The problem at this site is one of mixed chemistry. Oily patches sit beside positively charged arginines, with a few acids and exposed backbone nearby, so a binder must bury grease in some places and answer charge or polarity in others. The target is acyl-homoserine-lactone synthase from Pseudomonadota, an enzyme that makes bacterial quorum-sensing signals; the sequence shown may be one domain of it. The binder is a small helical protein of 87 residues. Its helices 3 and 4 face the target.

Every structure here, and every verdict on binding, is computed from a modelled interface rather than measured.

Target sequence: MIFLLKNHSFETHNHFLDSFLELRHDIFIKKLGWRIPTANDRMEQDEFDNDQAIYLMINNSRGQVVAGARLIPTSTPGIIDMFPELIDANSPRSSRTFEITRFAIDHRKDRIRDNLDLRASLLWGIQATALAIGADKLVSVTYLHLESMLTKTGYSFRRLGQIHEIDGVPTVALEHEVSVKILNDCRNQIRSSEVRQNIRLHCIGNQDQHHGSIIHSSAVVEQSLHD
Starting binder, the first baseline: MLEELAEKLEKAKSEEEMSEIFKKFVEENNITNAEDLIAMFIQLLMSLEKKGDPQDPEEDREIRRKYLKLLHEGLGLPPPKFFDDDD

In silico complex, binder last:
Amino acid sequence: MIFLLKNHSFETHNHFLDSFLELRHDIFIKKLGWRIPTANDRMEQDEFDNDQAIYLMINNSRGQVVAGARLIPTSTPGIIDMFPELIDANSPRSSRTFEITRFAIDHRKDRIRDNLDLRASLLWGIQATALAIGADKLVSVTYLHLESMLTKTGYSFRRLGQIHEIDGVPTVALEHEVSVKILNDCRNQIRSSEVRQNIRLHCIGNQDQHHGSIIHSSAVVEQSLHD
Amino acid sequence: MLEELAEKLEKAKSEEEMSEIFKKFVEENNITNAEDLIAMFIQLLMSLEKKGDPQDPEEDREIRRKYLKLLHEGLGLPPPKFFDDDD
Repeated sequence: MIFLLKNHSFETHNHFLDSFLELRHDIFIKKLGWRIPTANDRMEQDEFDNDQAIYLMINNSRGQVVAGARLIPTSTPGIIDMFPELIDANSPRSSRTFEITRFAIDHRKDRIRDNLDLRASLLWGIQATALAIGADKLVSVTYLHLESMLTKTGYSFRRLGQIHEIDGVPTVALEHEVSVKILNDCRNQIRSSEVRQNIRLHCIGNQDQHHGSIIHSSAVVEQSLHD
Repeated sequence: MLEELAEKLEKAKSEEEMSEIFKKFVEENNITNAEDLIAMFIQLLMSLEKKGDPQDPEEDREIRRKYLKLLHEGLGLPPPKFFDDDD
């Protein structure tokens, strides 16, 4: 099940977000060896984990996050601005451009088919979220092997500059298109008919603090934690 | 039913009329959650894609912006901001 978390107040705990921060630690700290000063022994967190971040999180039947991504605005400096060598022109700055960060899939599961559906589902969720927030472009700092994976997904993208090694890893900055066509291409790559037919964003967050909203984002996903 | 909504929204003469059409549809169909609103918004965009390339790209852009504005109104979010060079 795909969860969208927007406008989270970090004064309160969200157990889905905590599970995503643990997945990020397992992948980026333990596996990839990233040095994040603000990480602790269990959770990877940085300065872009704030109330402007948008989180996409896919859970398993036990409520653990097994795939996710963080979208951050480009109206202020983001991760891509930490690597100006990757961009030939000016850094993107627009209310209609968001940065994809912390794209993570738990590959430690012995279910390769499930992992392919997790990837397609997460890429679908990114497009659906981008459309819903009014983004028409996405940007990312991307390892070259992930760019190769994206060529197989129906994402339409271009490089923003030359390949550079970042901590010894070939890396490129990408700009991705946002469209309903790409959204549908991602959905059609989902091999499970049940997942493909039922895929949708489930909204969670702190928007419940506003009285008078027609629909609260806390239309909480109580169902499906055990499906 | 959703094709009928799309036709009514395209024929609306003002943003106020579009908002009234949208709210009536939401009420009549008991749409009470954000995921249904997002799904409806995506379907409205799909109906525009089915028409092929637009004859007037600026008019197409404006329709998509109005649909997004309706989604944000339904979600209780601030209206979306659009950066144009003229603003």

If we swap in the Met40Val + Leu68Ala variant, is the binder predicted to hold onto the target any differently? Met40, on the binder's helix 3, has no steady target contact. Leu68, on helix 4, lies against the target's Ala132 and Gly134.

Result: Yes, it is predicted to lose hold, by a large margin, so the baseline stays. The model finds no trustworthy placement, leaving no new contacts to read. Alanine offers less oily surface than leucine, which may matter at 68, but the two replacements are not separated.

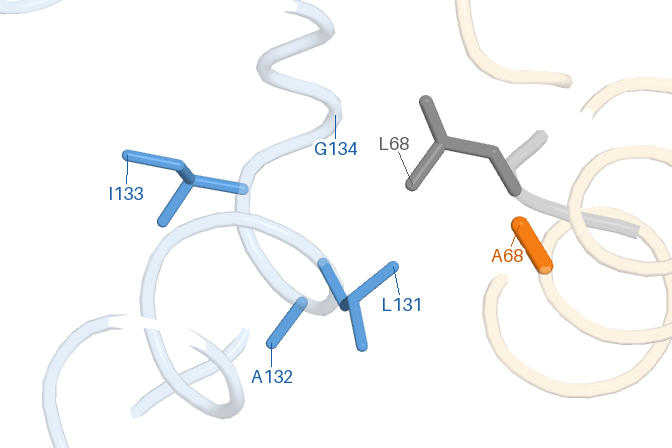
Close-up of Leu68Ala, old side chain gray and new one orange, with the target's Leu131, Ala132, Ile133 and Gly134 in blue. Here and below, any dashes link polar atoms that lie close in one sampled model; the discussion ignores those that don't recur across predictions.

Claim: the Glu35Phe + Leu71Pro variant and the baseline are predicted to bind the target about equally. True or false? Binder Glu35, on helix 3, packs against the target's Arg200, bonds to it through its own backbone, and hydrogen-bonds to His202. Binder Leu71, on helix 4, packs on the target's Ala132.

Result: False; the variant is predicted to bind far worse, and the baseline stays. No dependable pose emerges. Phenylalanine cannot answer arginine's charge and proline tends to break helices, so either replacement could be to blame.

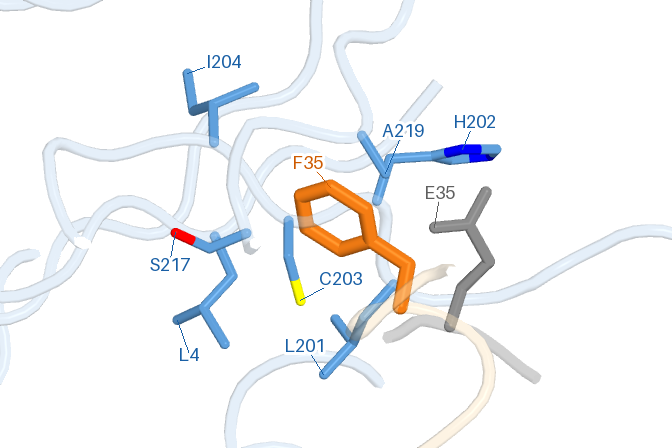
Close-up of Glu35Phe, laid onto the earlier design's pose, with target residues including Leu201, His202 and Cys203 drawn.

Hey, Ala39Arg: good idea or bad idea for predicted binding? Ala39 sits on the binder's helix 3, where it only grazes the target's Arg200.

Result: Bad idea; predicted binding drops sharply, and the baseline stays. The model cannot place this variant with confidence. A likely reason is charge: the replacement brings a second arginine towards the target's own. Here the replacement stands alone, so the loss belongs to it.

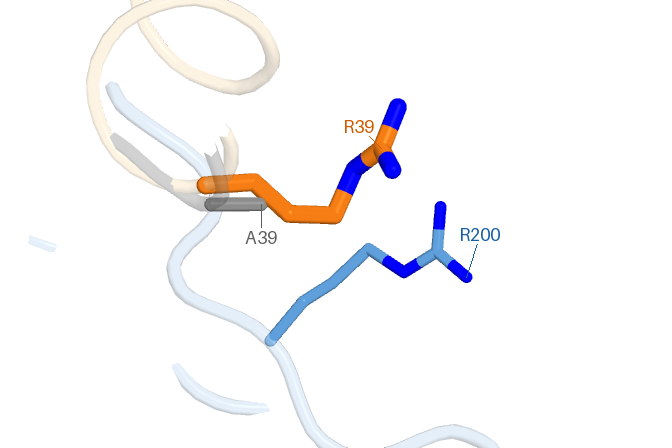
Close-up of Ala39Arg, with the target's Arg200 drawn.

Is the Asn33Lys variant predicted to be a weaker or stronger partner for the target? Asn33 is in a binder loop just before helix 3 and has no steady contact with the target.

Result: Apparently neither, so the baseline is unchanged. Lys33 makes no steady contact either, though the modelled pose shifts. Binder Glu35 and Ile38 now pack on the target's Cys203, and Ile42 reaches Trp124, while Glu35 loses its backbone bond to Arg200 and Leu68 leaves Gly134. These gains and losses may roughly cancel.

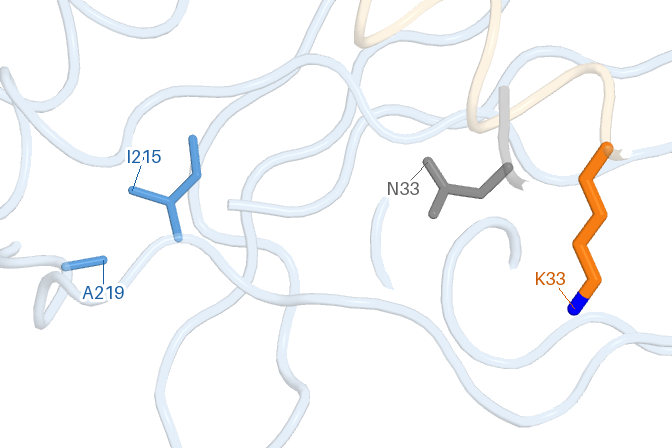
Close-up of Asn33Lys, with the target's Ile215 and Ala219 drawn.

Would you keep the Leu71Trp + Phe83Asp variant or drop it, going by predicted binding? Leu71, on the binder's helix 4, packs on the target's Ala132. Phe83, in the binder's tail loop, only brushes the target's Arg96.

Result: Drop it; predicted binding suffers badly, and the baseline stays. There is no reliable pose to inspect. Tryptophan is much bulkier than leucine and may not fit at 71, but the pairing leaves the cause open.

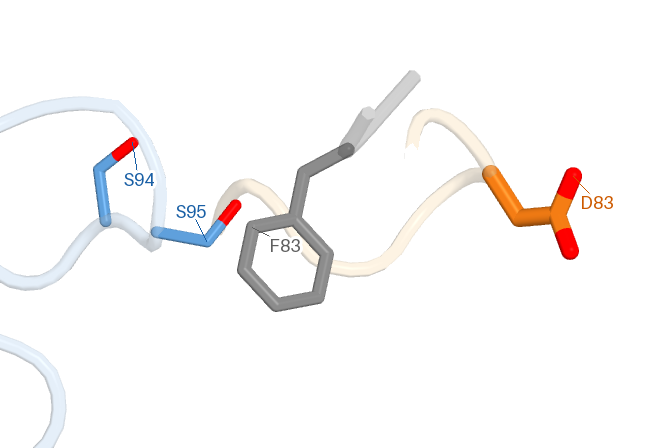
Close-up of Phe83Asp, laid onto the earlier design's pose, with the target's Ser94 and Ser95 drawn.

If we swap in the Ile31Tyr + Ala34Met variant, is the binder predicted to hold on any differently? Ile31, in the loop before helix 3, has no steady target contact. Ala34, at the start of that helix, packs on the target's Cys203.

Result: Yes, it is predicted to lose hold, and by a lot; the baseline stays. The model settles on no convincing arrangement. Both replacements add bulk, and crowding near Cys203 is a plausible cause, though neither is tested alone.

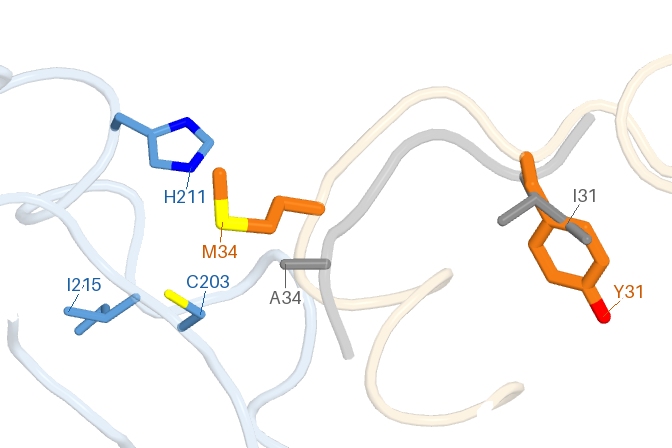
Close-up of Ala34Met and Ile31Tyr, with the target's Cys203, His211 and Ile215 drawn.

Claim: the Gly74Arg variant and the baseline are predicted to bind about equally. True or false? Gly74 is on the binder's helix 4 and has no steady contact with the target.

Result: False; the variant is predicted to bind worse, plainly though not drastically, and the baseline stays. Arg74 finds no steady partner, and the pose shifts. Binder Asp86 gains a salt bridge with the target's Arg96, but Leu71 leaves Ala132 and Leu68 leaves Gly134. Losing that oily packing may outweigh the new charge pair.

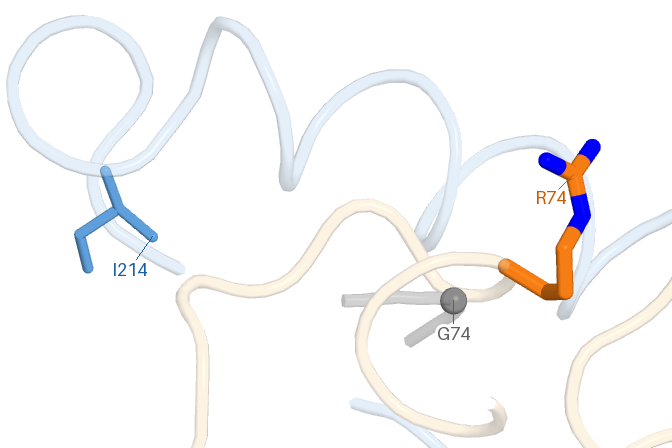
Close-up of Gly74Arg, with the target's Ile214 drawn.

Hey, Lys50Glu + Phe83Glu: good idea or bad idea for predicted binding? Lys50, near the end of the binder's helix 3, has no steady target contact. Phe83, in the tail loop, just brushes the target's Arg96.

Result: Good idea; predicted affinity rises, and both replacements carry forward into a new baseline. The contacts do not explain why. Glu50 still touches nothing steadily, and Glu83 comes near the target's Asp136, another negative charge. The pose shifts, and the credit cannot be divided.

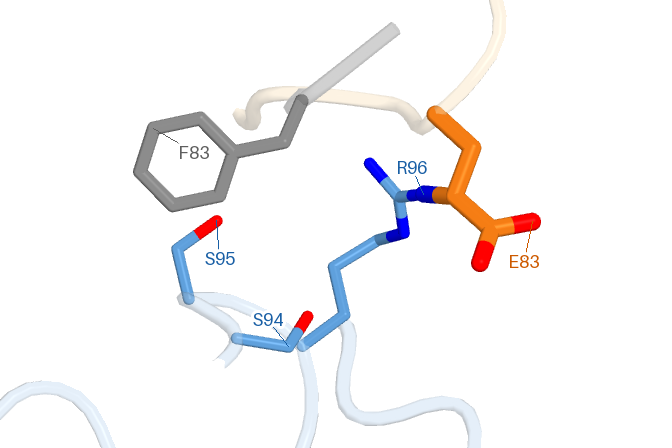
Close-up of Phe83Glu, with the target's Ser94, Ser95 and Arg96 drawn.

Is the Ala39Asn variant predicted to be a weaker or stronger partner for the target? The baseline still has Ala39 on helix 3, barely reaching the target's Arg200.

Result: Stronger, it appears from the prediction, and Asn39 joins the baseline. Its side chain packs on Arg200 and hydrogen-bonds to the backbone of the target's Leu201. Binder Ile42 and Met46 also settle on Trp124, while Glu35 and His72 each lose a hydrogen bond. The likely gain is a polar, uncharged group where alanine had none to offer.

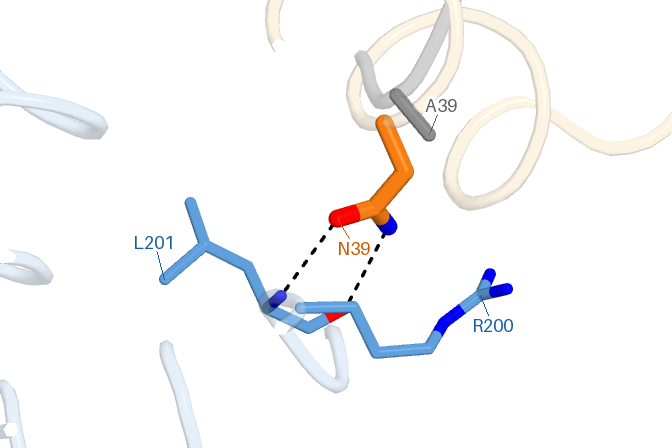
Close-up of Ala39Asn, with the target's Arg200 and Leu201 drawn.

Would you keep the Phe41Glu + Leu45Asn variant or drop it, going by predicted binding? Both residues are on the binder's helix 3. Phe41 packs on the target's Leu131 and Ala132; Leu45 packs on Leu131 and Val180.

Result: Drop it; predicted binding suffers severely, and the baseline stays. No pose can be trusted. Placing a charged and a polar side chain against oily residues probably costs the binder its grip, though the shares of the two are unknown.

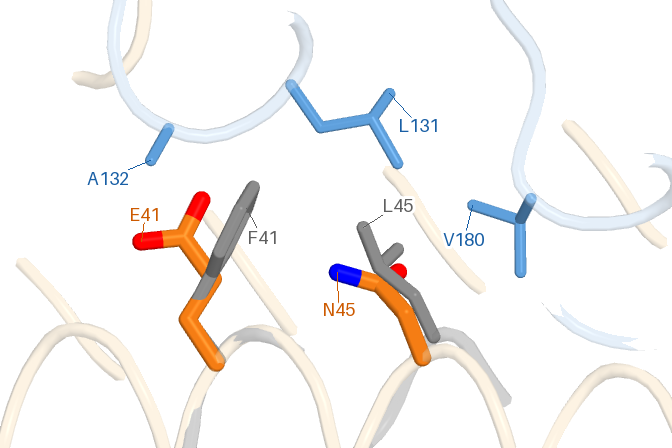
Close-up of Phe41Glu and Leu45Asn, with the target's Leu131, Ala132 and Val180 drawn.

If we swap in the Leu77Lys variant, is the binder predicted to hold on any differently? Leu77, in the loop after helix 4, packs on the target's His216.

Result: Not really; the prediction is about the same, and the baseline stays. Lys77 now lies near the target's Lys6, a like charge. Binder Arg64 gains packing on Val180, while Asp60 loses its contacts with Ser179 and Val180. Leucine's contact here seems dispensable.

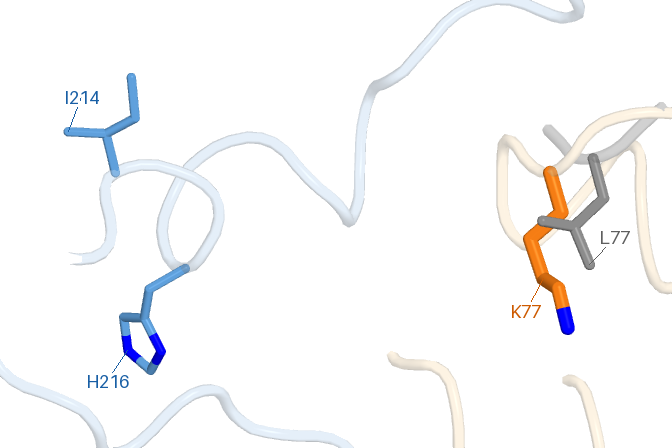
Close-up of Leu77Lys, with the target's Ile214 and His216 drawn.

Claim: the Glu49Ala + Pro80Val variant and the baseline are predicted to bind about equally. True or false? Glu49, on the binder's helix 3, packs on the target's Lys181 and Asn184. Pro80, in the loop after helix 4, grazes Arg96.

Result: False; the variant is predicted to bind better, and both replacements enter the baseline. Ala49 keeps only Asn184, and Val80 still just grazes Arg96. Nearby, binder Glu50 now packs on the target's Arg187, Pro54 on Val180, and Asp60 bonds to the backbone of Lys181, though Met46 loses Asn184. A smaller residue at 49 may let its neighbours settle, but the replacements came together.

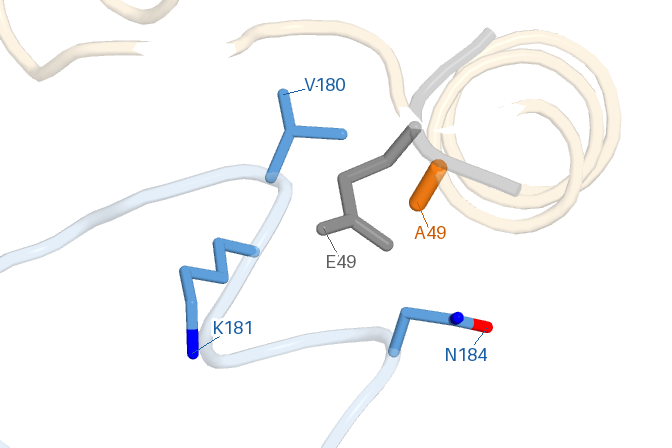
Close-up of Glu49Ala, with the target's Val180, Lys181 and Asn184 drawn.

Hey, Asn39Leu + Asp86Asn: good idea or bad idea for predicted binding? Asn39 packs on the target's Arg200 and bonds to the backbone of Leu201. Asp86, in the binder's tail, lightly touches Ser94 and Ser95.

Result: Bad idea; predicted binding drops heavily, and the baseline stays. The model offers no secure pose. Leucine cannot make asparagine's side-chain hydrogen bond, a probable cost, but Asp86Asn may contribute too.

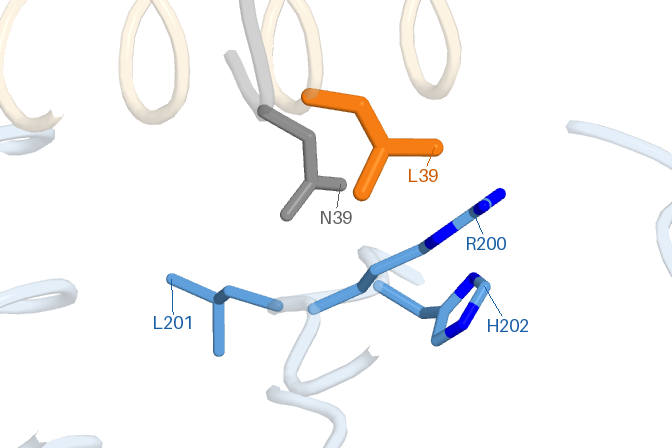
Close-up of Asn39Leu, with the target's Arg200, Leu201 and His202 drawn.

Is the His72Phe variant predicted to be a weaker or stronger partner for the target? His72, on the binder's helix 4, has had no steady target contact since Asn39 came in.

Result: Apparently neither, so the baseline stays. Phe72 does pack on the target's Ile215, oily against oily, yet the prediction barely moves. A new contact is not always a gain.

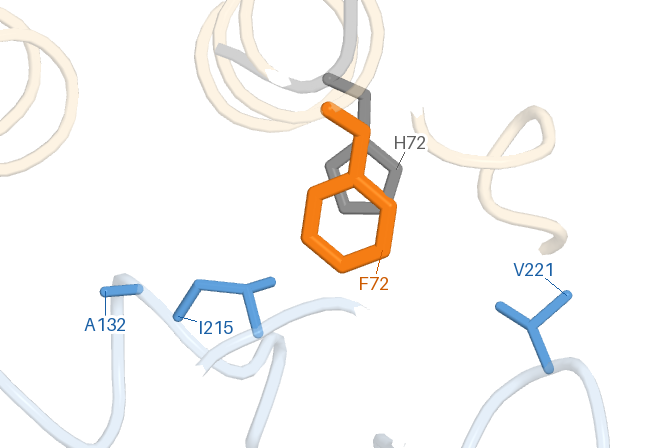
Close-up of His72Phe, with the target's Ala132, Ile215 and Val221 drawn.

Would you keep the His72Phe + Val80Pro variant or drop it, going by predicted binding? His72 still lacks a steady contact, and Val80 grazes the target's Arg96.

Result: Either way; predicted binding doesn't shift, and the baseline stays. Phe72 now only skims Ala132, and Pro80 grazes Arg96 just as valine did. Binder Leu68 gains Gly134 while Phe82 loses Arg96, a trade that may even out.

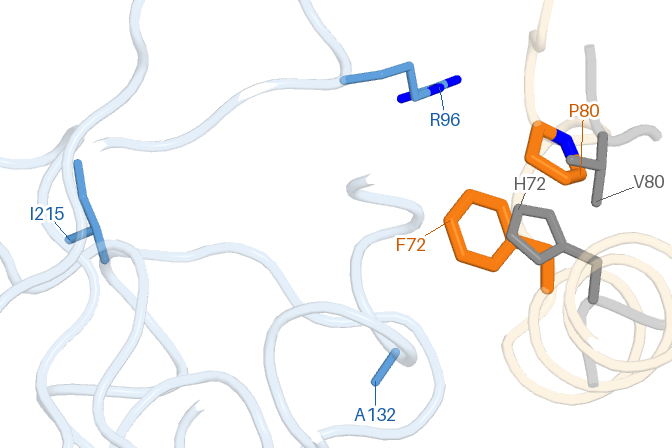
Close-up of His72Phe and Val80Pro, with the target's Arg96, Ala132 and Ile215 drawn.

The overall best is therefore the baseline carrying Lys50Glu, Phe83Glu, Ala39Asn, Glu49Ala and Pro80Val. It is predicted to bind far better than the starting design, with a confidently modelled interface.

Final binder: MLEELAEKLEKAKSEEEMSEIFKKFVEENNITNAEDLINMFIQLLMSLAEKGDPQDPEEDREIRRKYLKLLHEGLGLPPVKFEDDDD

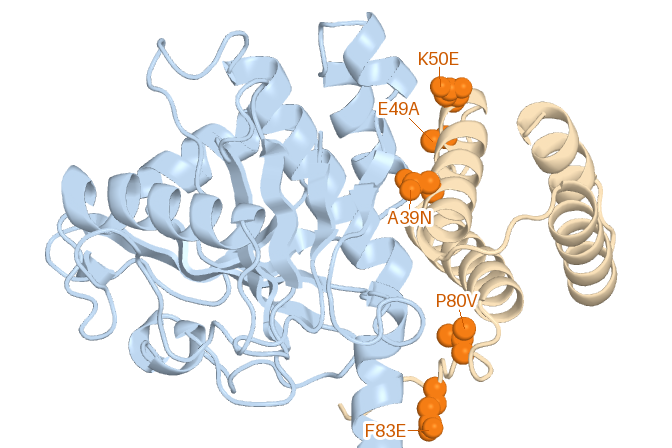
The whole final complex, target pale blue and binder pale orange, with the side chains that differ from the start as orange spheres.

What does this target want from a binder? The predictions favor acids facing its arginines: in the final model, binder Glu35 and Asp36 pair with Arg200, and Glu50 pairs with Arg187. Between them, position 39 wants a small polar side chain. Asparagine helps there, arginine alone is very costly, and leucine fails in company with another replacement.

The oily patch around the target's Leu131, Ala132 and Val180 wants grease from binder Phe41, Leu45, Leu68 and Leu71. Variants that disturb these residues all fare far worse, though always as pairs, so no single position is proven. Position 49 seems to suit a small residue. Position 80 looks less critical, since returning it to proline alongside Phe72 changes little.

Positions 33, 72 and 77 tolerate the replacements tried. What the predictions advise against is arginine at 39 or 74, and, more tentatively, added bulk around 31 and 34, or polar and charged groups set against the oily patch.